Fitting a nanobody to an SCP2 sterol-binding domain

How do you grip a surface that is part grease and part exposed backbone? Hydrophobic side chains want to be covered, while backbone amides and carbonyls want hydrogen-bond partners at just the right angle. That is the problem posed by our site on the SCP2 sterol-binding domain-containing protein from a Saprospiraceae bacterium. Nobody has measured binding here; every structure and outcome is a computed prediction.

Here is the target: METFDFLMNLPNKVNALALEGMNTCFHFDLEGEGGGQVSVIVENGKMISQSGLVGTASCIIRAQAADLKKVFKGELNPMMAILTGKLKISNQAEMLKFAKLLGWM

And here is the starting nanobody: DVQLQASGGGSVQAGGSLRLSCVASQNVSSMGQVGWYRQVPGSQRERVALIMGHVKDYAGSVEGRFTISRDNAKNSIYLQMNNLKPEDSAVYYCRALKGNPYWGQGTQVTVSS

Structure prediction before any mutation:
Amino acid sequence: METFDFLMNLPNKVNALALEGMNTCFHFDLEGEGGGQVSVIVENGKMISQSGLVGTASCIIRAQAADLKKVFKGELNPMMAILTGKLKISNQAEMLKFAKLLGWM
Amino acid sequence: DVQLQASGGGSVQAGGSLRLSCVASQNVSSMGQVGWYRQVPGSQRERVALIMGHVKDYAGSVEGRFTISRDNAKNSIYLQMNNLKPEDSAVYYCRALKGNPYWGQGTQVTVSS
């Protein structure tokens, strides 16, 4: 499963109740095999994913697609990825909301 | 630290159903990710179904046929497998992520045509 495809299909995989009260936009700018640009937008408790960097992001995530894939799989600790520069995050407070959705915390 | 005990495997005809169970030694509610992988001899373990926080993720080959669930009161993770096919034959392993990954001992599923 490629990282780009996972993010593009995330709206179909998430429990909609977990999105209540959430309004945010994440830009994922991923390099390498399985990468690309994805916007994950949550408005009025509804999530959509779009290819490209759409709108204004509350948080920008930059990484190699392979490294982010390891984070999703639990093979790379997300805090270590941030500390070593493998995962660059523009807004850590906003990223925590995303991390909570995926059980990273 | 986390011990996982998988059960529910067995032999079944194609089109049949099985339900796998995995009991955890700690509260499953405290685990960020739980799920099932499978392995045939000579291959690497492959993802079957995961619960990752508020997200469920299935392998394309099982989507629509398999359902993962979690019962926090029983510290258990389940995999309901319907419309089984011979290619689903494998050893199934449960996995939990609590900082580190933890694995159960596997349970054999055999689907005959």
């Amino acid at each position: 499963m490629e990282t780009f495809d996972f993010l593009m299909n995330l709206p179909n995989k998430v429990n909609a109740l977990a999105l209540e009260g959430m309004n945010t936009c994440f830009h994922f700018d991923l390099e390498g095999e399985g990468g690309g640009q994805v916007s994950v937008i949550v408005e009025n408790g509804k999530m959509i994913s779009q290819s490209g960097l759409v709108g204004t992001a509350s948080c920008i995530i930059r990484a190699q697609a392979a490294d982010l894939k390891k984070v999703f799989k639990g093979e790379l600790n997300p805090m270590m990825a941030i500390l070593t520069g493998k995962l660059k995050i523009s807004n850590q407070a906003e990223m925590l909301k995303f991390a909570k959705l995926l059980g990273w915390m | 630290d986390v011990q996982l005990q998988a059960s529910g495997g067995g032999s079944v005809q194609a089109g049949g159903s099985l339900r796998l169970s995995c009991v955890a030694s700690q509260n499953v509610s405290s685990m960020g990710q739980v799920g099932w992988y499978r392995q045939v001899p000579g291959s690497q373990r492959e993802r079957v179904a995961l619960i990752m926080g508020h997200v469920k993720d299935y392998a394309g080959s099982v989507e629509g046929r398999f359902t993962i669930s979690r019962d926090n009161a029983k510290n258990s993770i389940y995999l309901q497998m319907n419309n089984l096919k011979p290619e689903d034959s494998a050893v199934y392993y449960c996995r939990a992520l609590k900082g580190n990954p933890y694995w159960g001992q596997g349970t054999q599923v055999t689907v005959s045509s």

Numbering runs sequentially along each chain, with no antibody scheme. Each round changes the parent, meaning the best design so far.

We begin with G32Y+G53S+Y58F. The binder's Gly32, in CDR1, and Gly53, in CDR2, graze the target around Leu102 and Gly103, while its Tyr58 brushes Lys13. The variant likely binds far more loosely than the parent. No reliable pose emerges, and we cannot say which change is responsible.

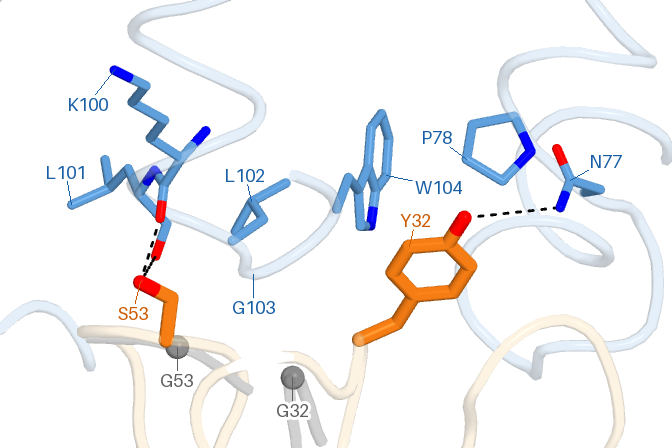
G32Y and G53S near the target's Leu102, Gly103 and Trp104, with old side chains gray, new ones orange and target residues blue. Dashes in these pictures mark polar contacts in a single prediction; some don't hold up in repeat predictions, and the text doesn't count them.

Next, H54Q. In CDR2, His54 pairs its backbone with the target's Asn15 and Leu101 and rests against Ala18 and Leu101. Predicted binding goes up. Glutamine keeps those contacts and adds a hydrogen bond to Asn15, which may contribute. This becomes the parent.

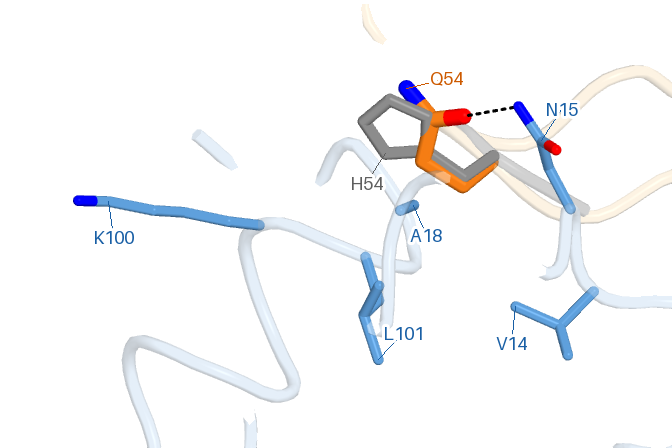
H54Q beside the target's Asn15, Ala18 and Leu101.

Now L97F, in CDR3, where leucine lies against the target's Gly74. Relative to the parent, the modelled interaction is weaker. The ring still reaches only Gly74, and the binder's Gln33 gains a hydrogen bond to the Leu102 backbone. These contacts do not explain the loss.

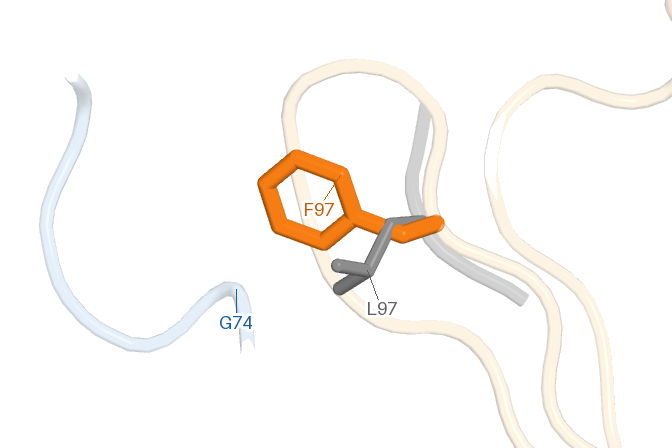
L97F beside the target's Gly74.

R95T replaces a CDR3 arginine that hydrogen-bonds to the backbone of the target's Lys73. The binder is likely much looser, with no dependable pose. Threonine is presumably too short to span that gap.

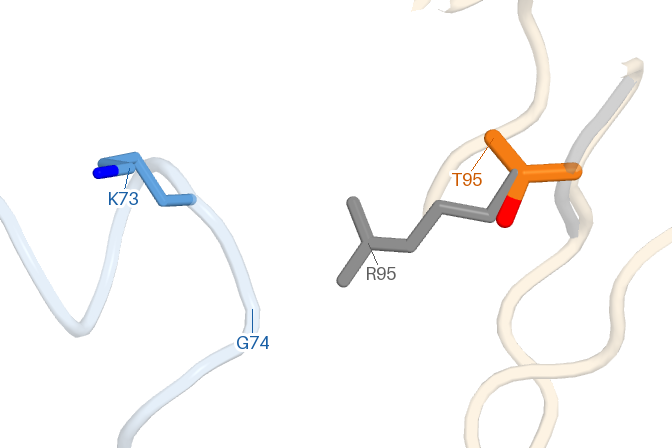
R95T, laid onto the parent's pose, near the target's Lys73 and Gly74.

With K56Q we return to CDR2, where Lys56 bonds backbone to backbone with the target's Lys13. Computed binding goes down. The bond survives, so the visible contacts offer no reason.

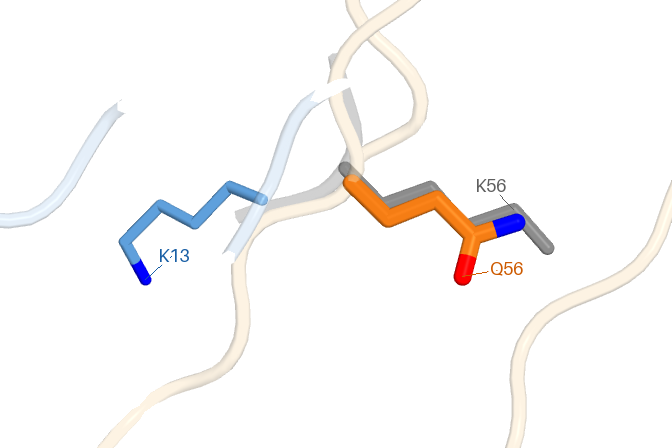
K56Q beside the target's Lys13.

Consider G53R+Q54D+D57S. The binder's Gly53 skims Leu101 through Gly103, Gln54 bonds to Asn15 and Leu101, and Asp57 touches Phe6 and forms a salt bridge with Lys13. The predicted interaction is far weaker, and the model finds no convincing pose. Crowding, a misplaced charge or the missing salt bridge could each matter.

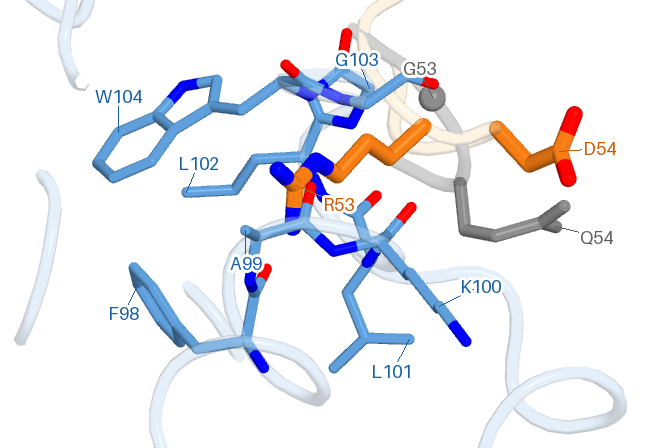
Q54D and G53R, laid onto the parent's pose, near the target's Leu101 through Trp104.

Q54I changes only the binder glutamine that meets Asn15, Ala18 and Leu101. Binding is likely far looser, and the pose is unresolved. Isoleucine branches right beside the backbone, which may interfere with the main-chain pairing.

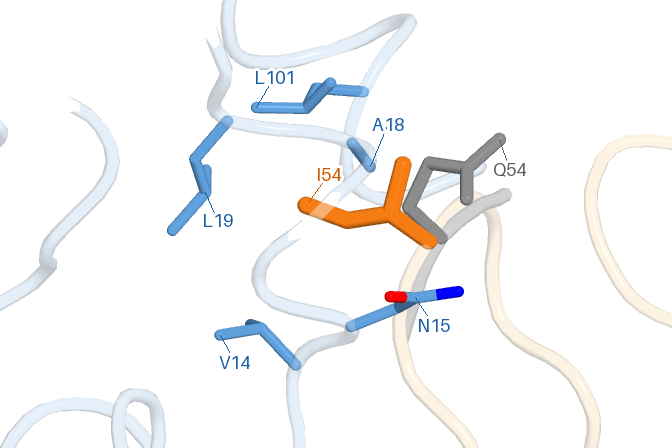
Q54I near the target's Asn15, Ala18 and Leu101.

K56Y revisits the binder lysine whose backbone pairs with the target's Lys13. Predicted binding falls. Again the backbone bond remains. Both replacements remove a positive charge, so electrostatics might be involved, but that is a guess.

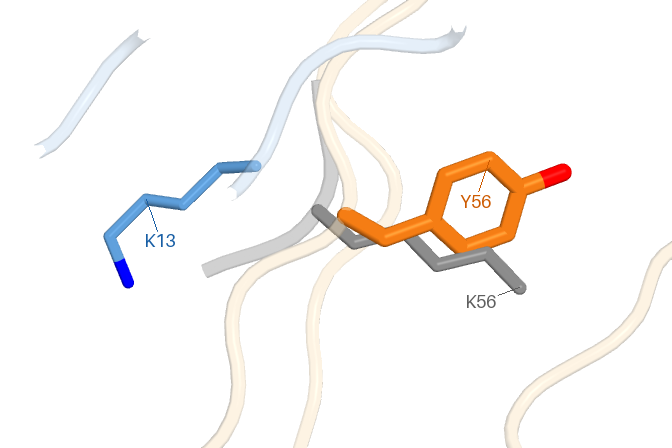
K56Y beside the target's Lys13.

Then comes M52I, at a CDR2 methionine resting on the target's Phe6. The modelled interaction becomes much weaker, with no trustworthy pose. Both residues are hydrophobic, so shape is the likely issue: methionine can bend where the shorter, branched isoleucine cannot.

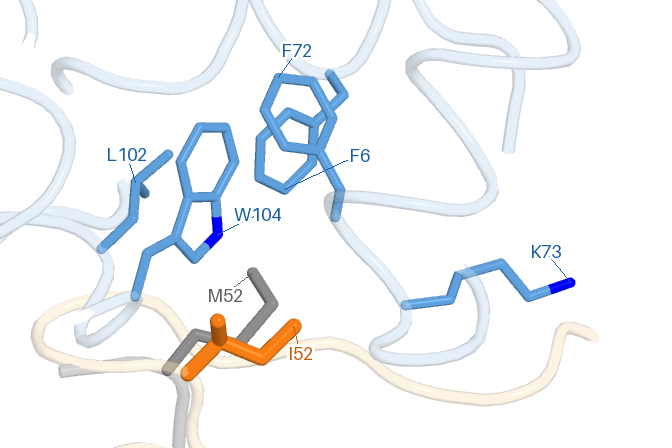
M52I near the target's Phe6, Phe72 and Leu102.

Now take V28I+G32F+L97F. In CDR1, Val28 has no lasting target contact and Gly32 grazes Leu102 and Gly103; in CDR3, Leu97 lies on Gly74. This binder is likely far tighter and becomes the parent. Ile28 still makes no steady contact, but Phe32 settles against Asn77, Pro78 and Trp104, and Phe97 covers the target loop from Gly74 to Asn77. The binder's Met52 also reaches Phe72, and its Arg95 shifts from the backbone of Lys73 to that of Gly74. Remember that L97F alone did worse. Perhaps the rings cooperate, though no single change can claim the gain.

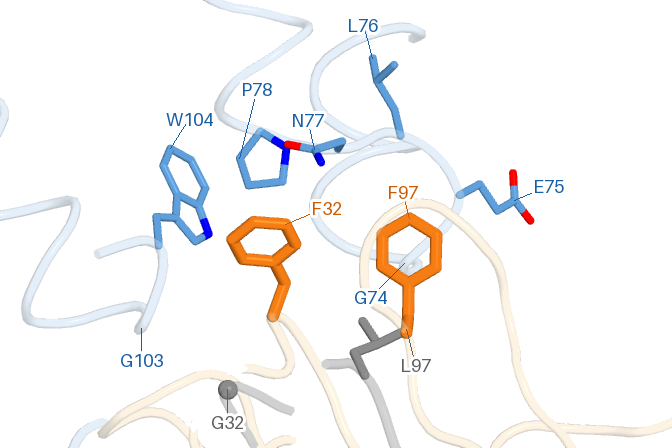
G32F and L97F beside the target's Gly74 through Pro78 and Trp104.

V55W alters a CDR2 valine nestled among the target's Leu10, Lys13, Val14 and Leu102. Computed binding drops sharply, and no credible pose appears. A hollow that suits valine probably has no room for an indole.

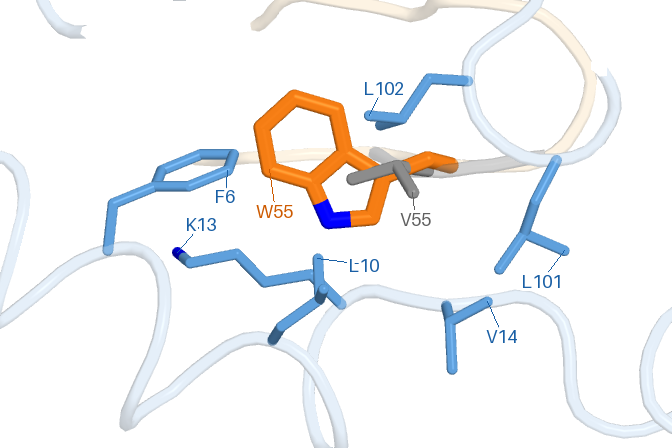
V55W, laid onto the parent's pose, among the target's Leu10, Lys13, Val14 and Leu102.

In F32L, we change the binder ring that sits on Asn77, Pro78 and Trp104. Relative to the parent, the predicted interaction weakens. Leucine makes only glancing contacts and loses Trp104, suggesting that this patch prefers a broad, flat side chain.

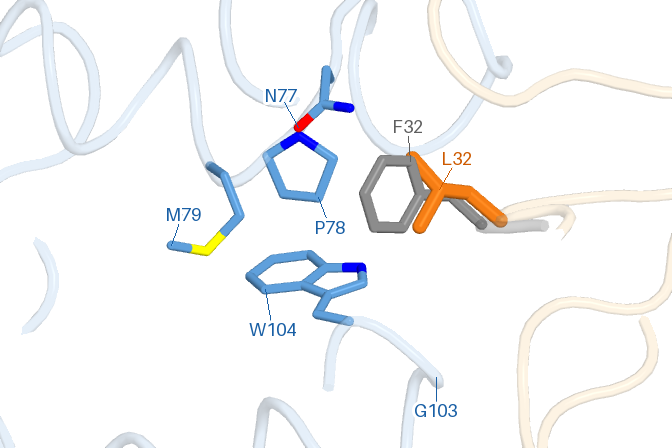
F32L near the target's Asn77, Pro78 and Trp104.

Q54A trims the binder side chain that hydrogen-bonds to Asn15 and leans on Ala18 and Leu101. The result is likely on par with the parent, which we keep. Alanine gives up the side-chain bond and the Ala18 contact, yet retains the backbone pairing and still touches Leu101. So glutamine's extra bond seems dispensable in this parent.

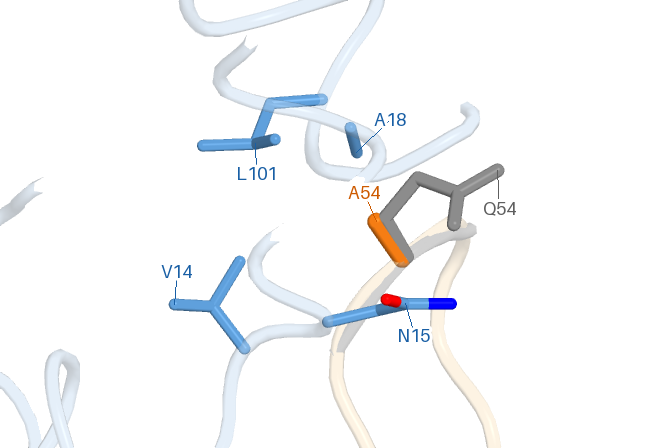
Q54A beside the target's Asn15, Ala18 and Leu101.

For G53V, note that the binder's Gly53 now pairs its backbone with the target's Leu102. Predicted binding is far down, without a reliable pose. Such a close approach may need glycine's small size or unusual backbone freedom. That would fit the earlier variants carrying serine or arginine here, though both had other changes.

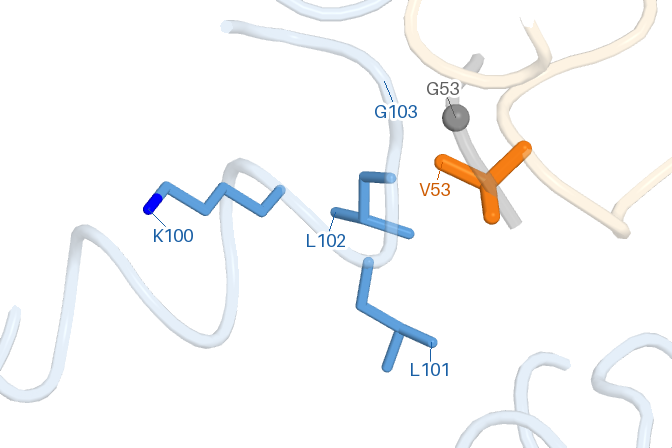
G53V near the target's Leu101, Leu102 and Gly103.

G99N replaces a CDR3 glycine that just brushes the target's Asn77. The modelled interaction grows stronger, and we carry this change forward. Asn99 hydrogen-bonds to Asn77, and so does the backbone of the binder's Lys98. An amide can both donate and accept, which probably makes it a good partner for another amide.

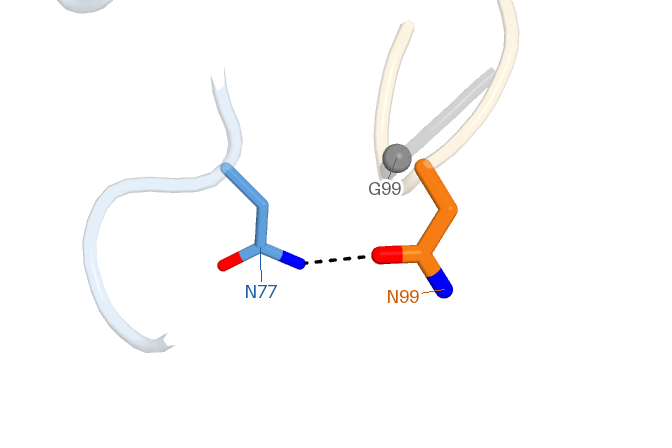
G99N beside the target's Asn77.

Next is F32R+D57S+F97L. The binder's Phe32 covers Asn77 through Met79 and Trp104, Asp57 forms its salt bridge with Lys13, and Phe97 spans Gly74 through Asn77. The variant is likely far looser. Arg32 and Ser57 merely skim the target, Leu97 retreats to Gly74, and the hydrogen bonds from the binder's Gly53, Arg95 and Lys98 disappear. The damage seems to spread beyond the changed positions, and we cannot apportion it.

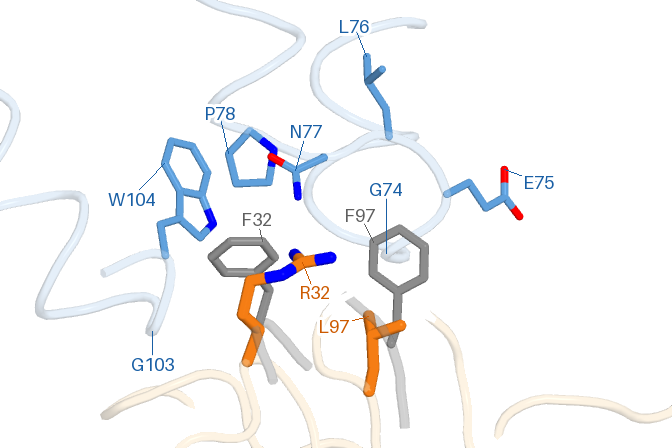
F32R and F97L near the target's Gly74 through Pro78 and Trp104.

Q54F puts a ring where the binder's glutamine meets Asn15, Ala18 and Leu101. Computed binding stays flat, and the parent stands. Phenylalanine keeps the backbone pairing and lies against Ala18 and Leu101. Since both alanine and phenylalanine fit, isoleucine's trouble was more plausibly branching than size or greasiness.

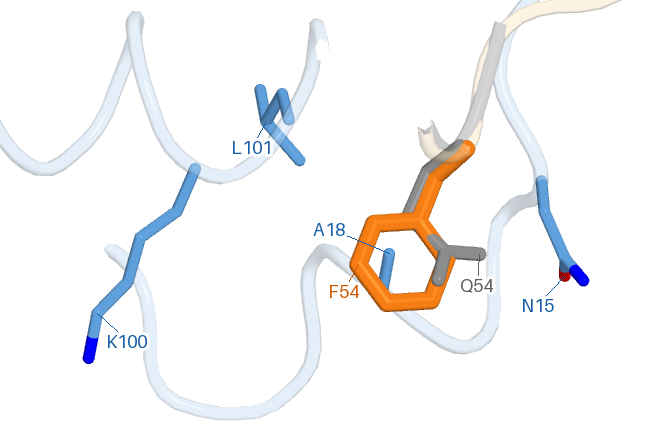
Q54F beside the target's Asn15, Ala18 and Leu101.

Then F32N+Q54A+F97Y changes both binder rings flanking the target's Asn77, along with the glutamine bonded to Asn15. The predicted interaction is far weaker. Asn32 rests only on Gly103, Tyr97 hardly reaches the loop, and Ala54 keeps its backbone pairing. The binder's Met52 loses Phe72, and its Lys98 loses Asn77. Because Q54A alone made little difference, suspicion falls on the ring replacements, singly or together.

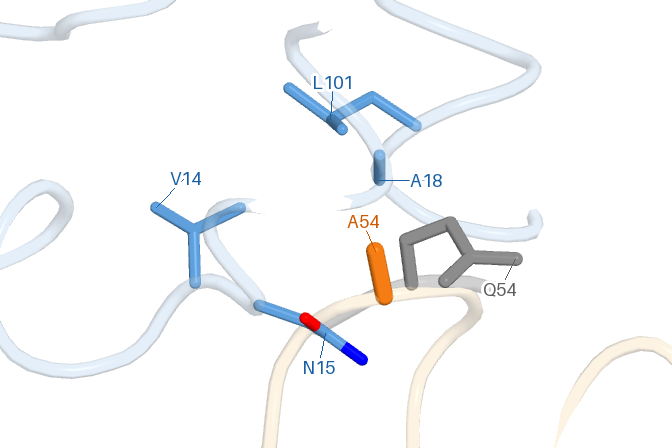
Q54A near the target's Val14, Asn15, Ala18 and Leu101.

The best design overall therefore carries V28I+G32F+H54Q+L97F+G99N. It is predicted to bind far better than the start, and its interface is modelled with confidence.

Here is its sequence: DVQLQASGGGSVQAGGSLRLSCVASQNISSMFQVGWYRQVPGSQRERVALIMGQVKDYAGSVEGRFTISRDNAKNSIYLQMNNLKPEDSAVYYCRAFKNNPYWGQGTQVTVSS

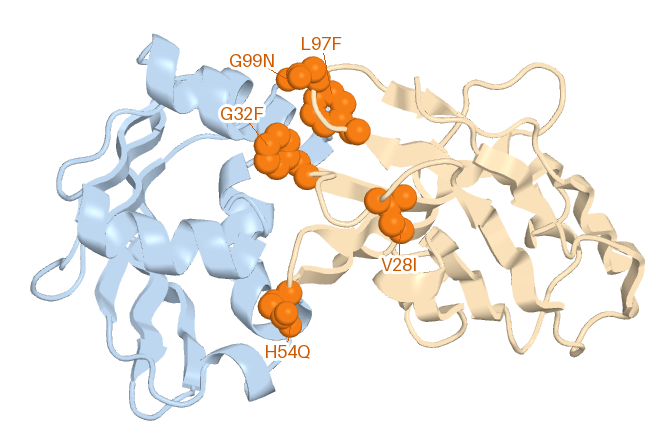
The whole final complex, with the target pale blue, the binder pale orange and side chains that differ from the start as orange spheres.

So what does this target want? The predictions favor a CDR2 that pairs its backbone with the target's Lys13, Asn15, Leu101 and Leu102. Along that stretch of binder, they favor flexible methionine at 52, glycine at 53, compact valine at 55 and, for unclear reasons, lysine at 56. Position 54 accepts glutamine, alanine or phenylalanine. Asp57 supplies a salt bridge to the target's Lys13 and Gln33 bonds to the Phe72 backbone, although neither was changed alone.

Around the target loop containing Asn77, the predictions favor phenylalanines at binder positions 32 and 97 together, a long hydrogen-bond donor such as arginine at 95, and asparagine at 99. They argue against branching next to the backbone at 52, 53 or 54, a bulky ring at 55, and smaller or polar substitutes for the ring at 32.